# Editing a minibinder against an alphaproteobacterial protein-tyrosine-phosphatase

The site on this protein-tyrosine-phosphatase from Alphaproteobacteria posed a mixed chemical problem. Leucine, phenylalanine and proline side chains lay among charged groups and exposed loop backbone, so a binder had to cover nonpolar surface without leaving polar atoms unpaired. All structures and binding effects here were computed, and only experiments could confirm them.

Target sequence: MATTILFVCNDNAGLSPMAEACLNAISDGSVRAFSAGLVPASHLAPATARVLAENGIPAGGLAPKSWELFALPHAPSPDMVIALGPDVEDTPVDVWPWPTRHARWAVEPGRSTMSPIEQARKTFSALRRDIEQRFAGCRSVTGAWRQSA

Starting 72-residue binder: MSRRSKPPSEAELNRRLDRLLEKLRRGGPENRPAIVRELKEIAKAKGFEGAREDDPDVDPGIRRLYQELIYQ

Each mutant was compared with the working design, the best binder up to that point. Edits always refer to the binder.

## p.Val36Ala/p.Glu53Asp

Shortening these two side chains gave a large predicted loss. Val36, in helix 2, had rested on target Glu68 and Leu69, while the loop residue Glu53 had formed a salt bridge with target Arg32. Less bulk and shorter reach were both plausible causes, but the mutant could not be placed reliably on the target.

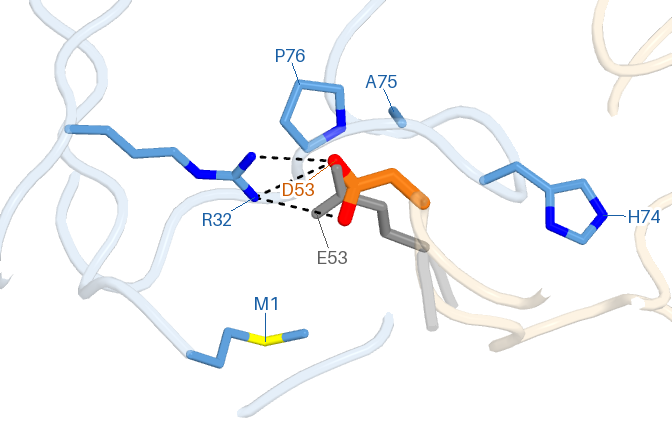
Binder p.Glu53Asp is shown with target Arg32, Ala75 and Pro76, with the old side chain gray, the new one orange and target residues blue. Only one of the repeated predictions is pictured each time, with dashes for its possible hydrogen bonds; a bond that most other predictions lack is treated as absent in the text.

## p.Ala51Trp/p.Val58Asn

Predicted affinity decreased sharply with these loop edits. Ala51 and Val58 had both touched target His74, and Ala51 had also hydrogen-bonded to it, backbone to backbone. No dependable pose emerged. Tryptophan may have crowded that close approach, or polar asparagine may have replaced valine poorly.

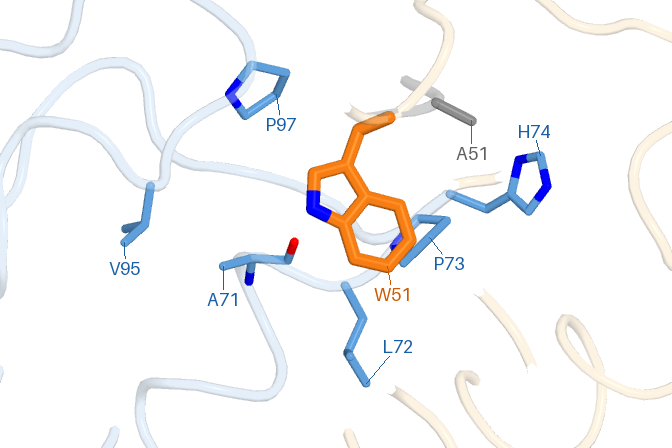
Binder p.Ala51Trp is overlaid on the earlier pose near target Pro73, His74 and Pro97.

## p.Val36Ala/p.Ile70Lys

This pair was expected to hurt badly. Ile70, in helix 3, had sat against target Phe34, Leu69, Phe70 and Pro76. The new binding mode was uncertain, but a charge probably suited that nonpolar patch poorly, and Ala36 offered less packing surface.

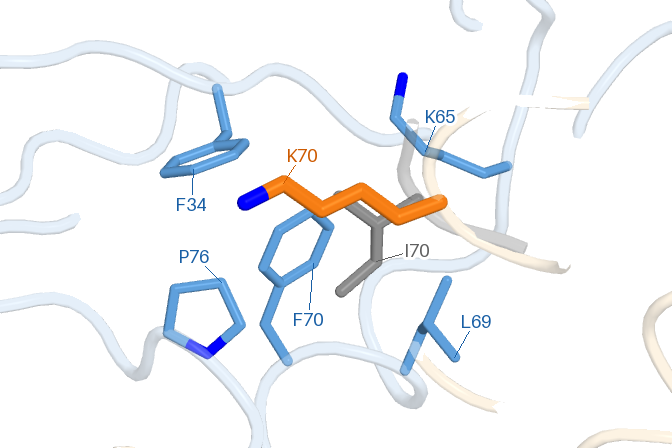
Binder p.Ile70Lys is overlaid on the earlier pose near target Phe34, Leu69, Phe70 and Pro76.

## p.Ala51Glu/p.Ile70Thr

The predicted effect was strongly negative, and the complex could not be modelled with confidence. Threonine kept isoleucine's branching but offered a hydroxyl to the nonpolar patch around target Phe34. Glutamate added bulk and charge where Ala51 had met target His74. Either could have been responsible.

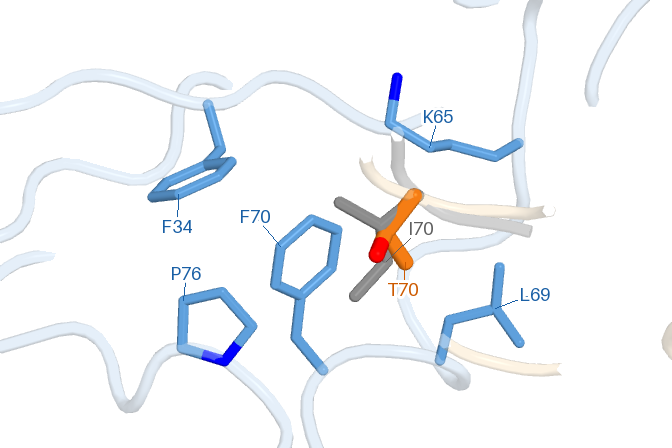
Binder p.Ile70Thr is shown with target Phe34, Leu69, Phe70 and Pro76.

## p.Glu53Tyr/p.Tyr66His

A large predicted loss followed these edits, with no trustworthy pose. Tyr53 lacked the charge that had paired with target Arg32. In helix 3, Tyr66 had spanned target Leu69, Pro73, His74 and Ala75, a surface that the smaller histidine ring probably covered less well.

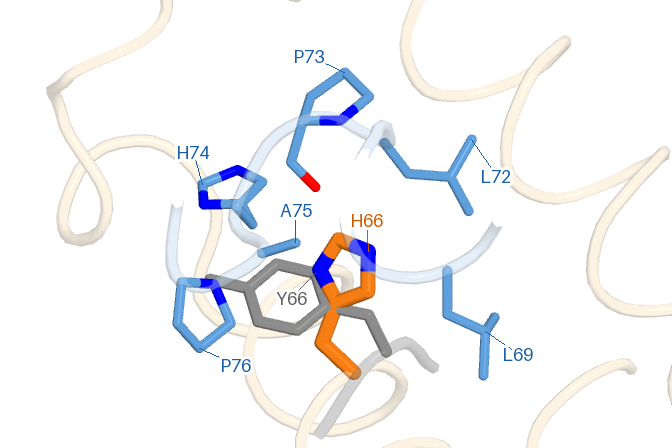
Binder p.Tyr66His is shown with target Leu69 and the stretch from Leu72 to Pro76.

## p.Asp59Ser/p.Ile70Val

Despite the modest chemical changes, predicted affinity fell steeply. The loop residue Asp59 had only grazed target His74, and valine removed just one carbon from the patch around target Phe34. With the placement unresolved, the cause remained open: a tight fit at position 70, perhaps, or a role for Asp59 in shaping the loop.

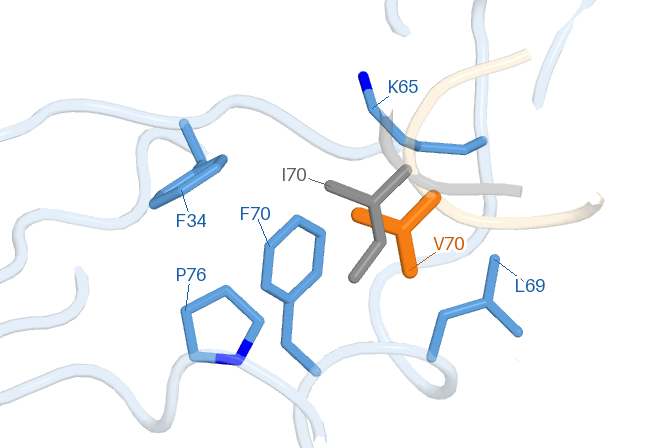
Binder p.Ile70Val is shown with target Phe34, Leu69, Phe70 and Pro76.

## p.Lys40Asn/p.Arg52Phe

These replacements were expected to hurt considerably. Lys40, in helix 2, had lain against target Leu72. The loop residue Arg52 had contacted target Pro97 and Trp98, hydrogen-bonding to the Pro97 backbone and, through its own backbone, to target His74. No reliable pose was found, but asparagine lacked lysine's long stem and phenylalanine had no side-chain donor.

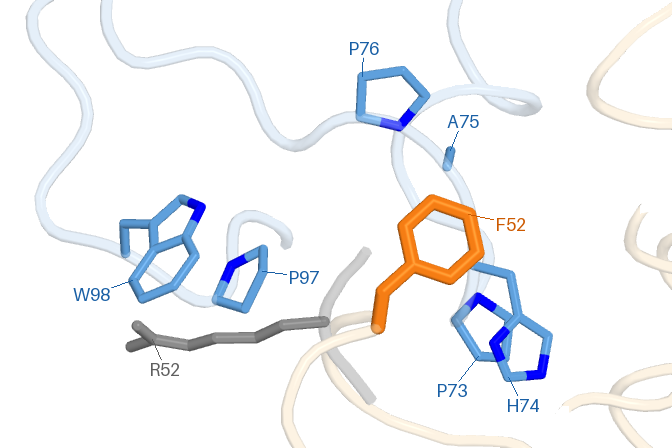
Binder p.Arg52Phe is shown with target His74, Pro97 and Trp98.

## p.Ala51Trp/p.Arg52Glu

Changing these neighbors produced a large predicted loss and left the binder's position uncertain. Both had made backbone hydrogen bonds to target His74. A bulky ring beside a reversed charge may have disturbed the loop, and glutamate could not replace arginine as a donor to target Pro97.

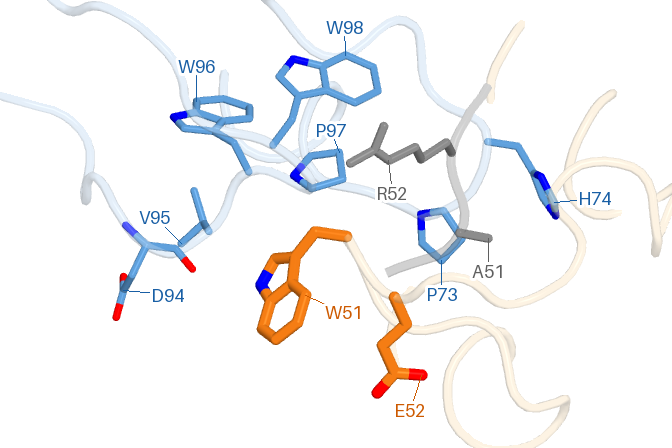
Binder p.Ala51Trp/p.Arg52Glu is overlaid on the earlier pose near target His74, Pro97 and Trp98.

## p.Pro29Val/p.Lys40Arg

Predicted affinity increased, and this mutant became the working design. In helix 2, Val29 gave up proline's contact with target Ser42, while Arg40 kept a long side chain against target Leu72. Binder Tyr71 and Gln72 gained contacts with target Pro76 and Gly61, respectively. The benefit may have been indirect, since neither edited residue found a new partner.

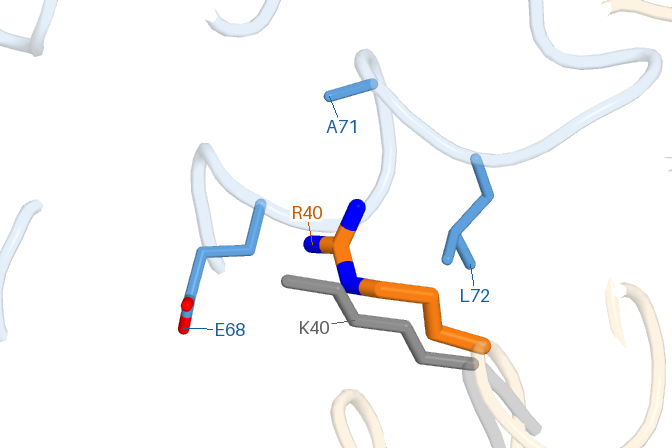
Binder p.Lys40Arg is shown with target Glu68, Ala71 and Leu72.

## p.Ala43Val/p.Glu53Trp

Enlarging both residues had a strongly negative predicted effect, and no convincing pose remained. Ala43, in helix 2, had touched target Pro73, possibly leaving little room for valine. Tryptophan removed the charge facing target Arg32 and may have crowded target Ala75 and Pro76.

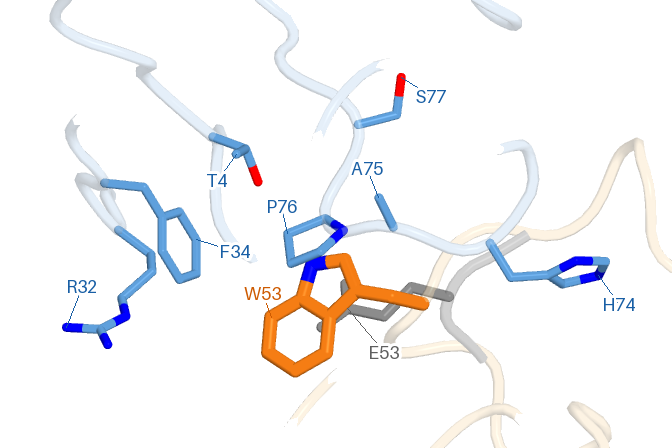
Binder p.Glu53Trp is shown with target Arg32, Phe34, Ala75 and Pro76.

## p.Val58Leu/p.Gln72Asn

These conservative edits brought a large predicted loss. The binder's terminal Gln72 had lain against target Gly61 and Ala63, hydrogen-bonding to the backbone of target Leu62 and Ala63. The mutant's placement was unreliable, but asparagine may have fallen short, or leucine may have fitted target His74 poorly.

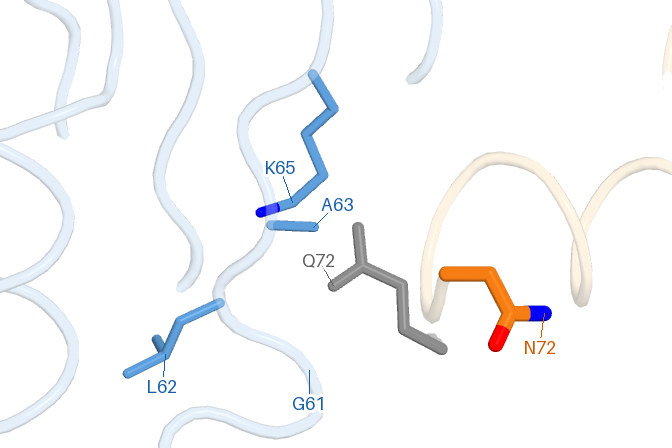
Binder p.Gln72Asn is shown with target Gly61, Leu62 and Ala63.

## p.Val36Ile/p.Glu53Asp

Predicted affinity decreased greatly. Ile36 touched target Leu69 and Leu72, and Asp53 still paired with target Arg32 while adding backbone hydrogen bonds to target His74 and Ala75. However, binder Arg52 lost its bond to His74 and approached the like-charged target Arg32, although it also paired with target Asp79. Binder Leu39 left target Leu72. These rearrangements may have outweighed the new contacts.

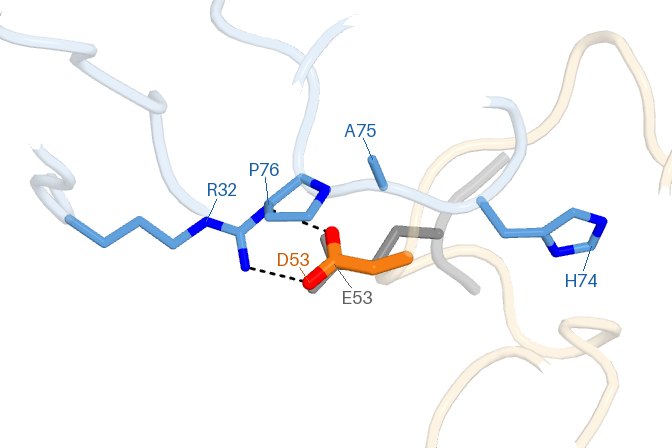
Binder p.Glu53Asp is shown with target Arg32, His74, Ala75 and Pro76.

## p.Val29Pro/p.Phe48Leu

This combination gave a predicted gain and was carried forward. The restored Pro29 met target Ser42 again. In the loop, Leu48 kept phenylalanine's contact with target Pro73 but not with His74, and binder Tyr66 stopped packing against Pro73. The smaller leucine may have fitted more easily, though the contacts did not clearly explain the gain.

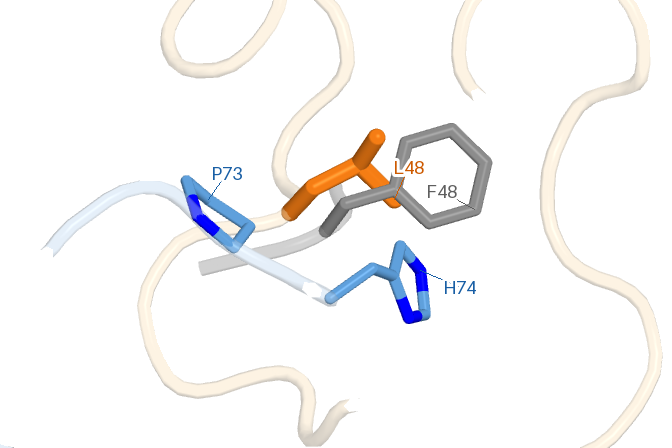
Binder p.Phe48Leu is shown with target Pro73 and His74.

## p.Pro29Arg/p.Arg40Gln

The predicted effect was strongly negative. Arg29 still touched target Ser42, and Gln40 still touched target Leu72. Elsewhere, binder Ala51 shifted from target His74 to Pro73, while binder Tyr66 left Leu72 and moved its hydrogen bond from the Pro73 backbone to that of His74. This altered fit may have been less favorable.

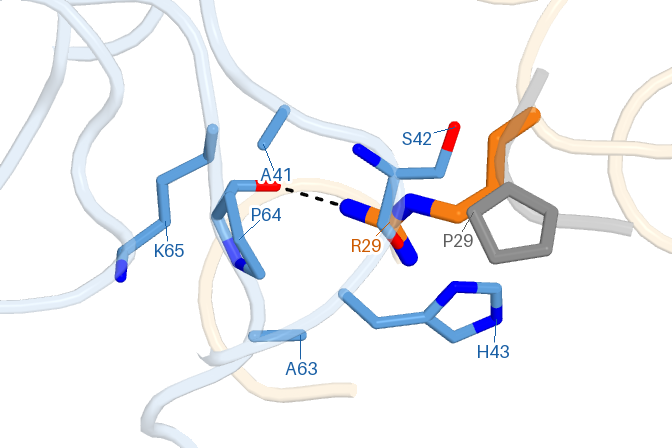
Binder p.Pro29Arg is shown with target Ser42, His43 and Pro64.

## p.Tyr66Ala/p.Leu69His

These helix 3 edits were expected to hurt substantially. Tyr66 had covered target Leu72, His74 and Ala75 and hydrogen-bonded to the target's Pro73 backbone, whereas alanine made no lasting contact. Binder Leu69 had packed against the target's own Leu69, which histidine only brushed. Lost nonpolar packing was the likely cost.

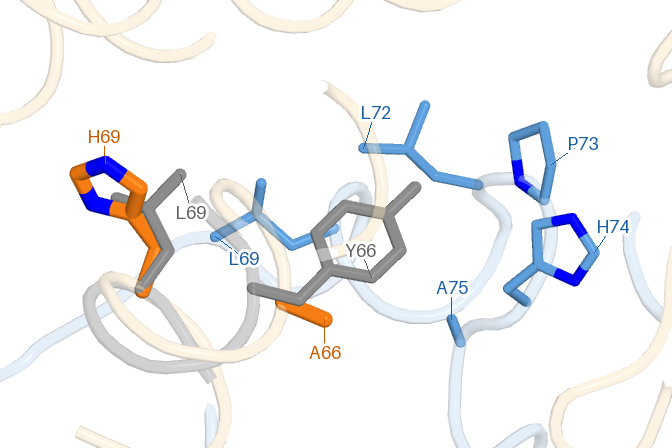
Binder p.Tyr66Ala/p.Leu69His is shown with target Leu69, Leu72, Pro73, His74 and Ala75.

## p.Val36Leu/p.Arg40Lys

Together these edits gave a predicted gain, and the mutant became the working design. Val36 had been touching only target Leu69, whereas leucine also reached Glu68 and Leu72. Lys40 stayed against Leu72 and formed a salt bridge with Glu68. The starting design's lysine had lacked that bridge, suggesting that its surroundings mattered.

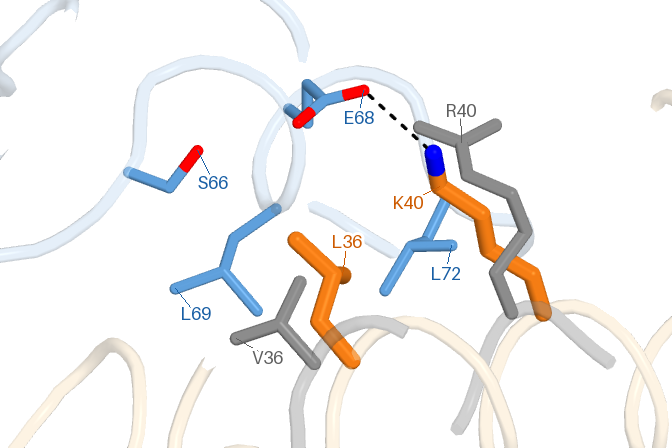
Binder p.Val36Leu/p.Arg40Lys is shown with target Glu68, Leu69 and Leu72.

## p.Pro29Lys/p.Val58Asn

Predicted affinity dropped sharply. Neither new residue held a steady contact, where Pro29 had met target Ser42 and Val58 target His74. The pose shifted: binder Leu36 left target Glu68 and Leu69, and binder Leu21 moved onto target Glu68 and Leu72. The small nonpolar residues may have helped hold the earlier orientation.

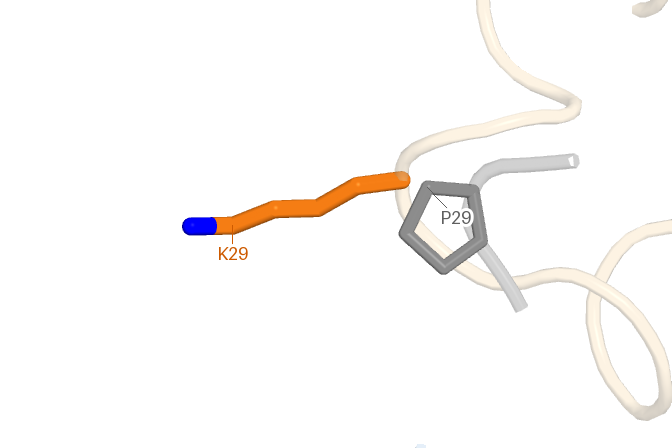
Binder p.Pro29Lys is shown with the old binder laid onto the new pose and no target residue close enough to draw.

## p.Leu48Thr/p.Gln72Met

The outcome was a large predicted loss. Thr48 exchanged packing on target Pro73 for packing and a hydrogen bond with His74, while binder Arg52 lost its backbone bond to that histidine. Met72 still touched target Ala63, but glutamine's hydrogen bonds to the target backbone disappeared, plausibly because methionine had no side-chain amide.

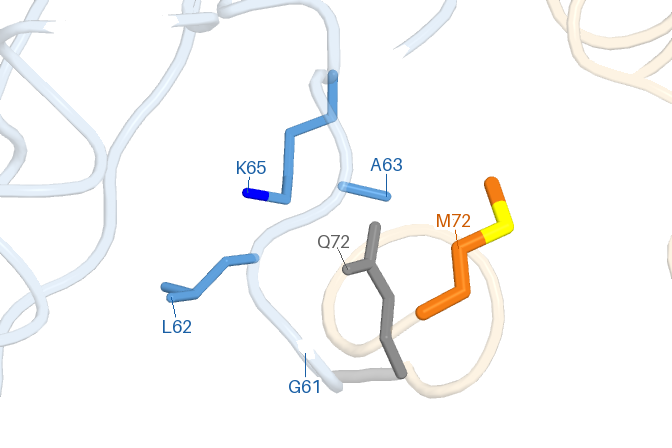
Binder p.Gln72Met is shown with target Gly61, Leu62 and Ala63.

## The final design and what the target favored

The best design was the p.Val36Leu/p.Arg40Lys mutant. Because positions 29 and 40 had reverted, it differed from the start only by p.Val36Leu/p.Phe48Leu, yet it showed a large predicted gain and a confidently modelled interface.

Final sequence: MSRRSKPPSEAELNRRLDRLLEKLRRGGPENRPAILRELKEIAKAKGLEGAREDDPDVDPGIRRLYQELIYQ

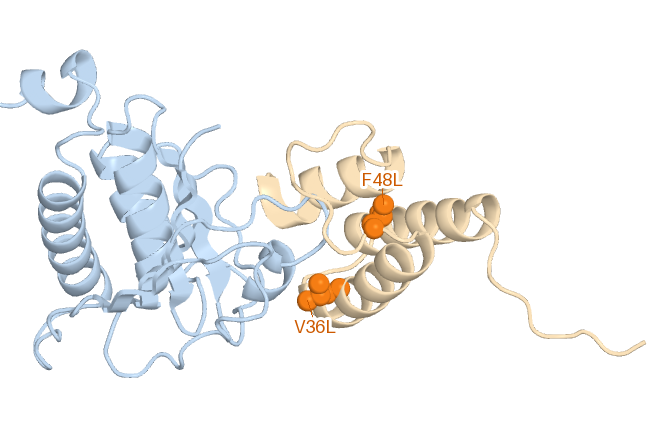
The final complex is shown with the target pale blue, the binder pale orange and side chains that differ from the start as orange spheres.

The predictions favored closely fitted nonpolar side chains on the binder: Leu36, Leu39 and Leu69 over target Leu69 and Leu72, Ala43 and Leu48 at target Pro73, and Ile70 and Tyr71 around target Phe34 and Pro76. Around target His74, they favored small Ala51 and Val58, the backbone hydrogen bonds of Ala51 and Arg52, and the broad ring of Tyr66. The preferred polar partners were long: Lys40 for target Glu68, Glu53 for target Arg32, and Gln72 for the target backbone at Leu62 and Ala63.

Every mutant carried two edits, so individual preferences remained inferences. With that caveat, the predictions argued against shrinking binder positions 36, 66 or 70, enlarging 43 or 51, putting polar groups at 48, 58, 69 or 70, placing a positive charge at 29, or replacing Arg52, Glu53 or Gln72.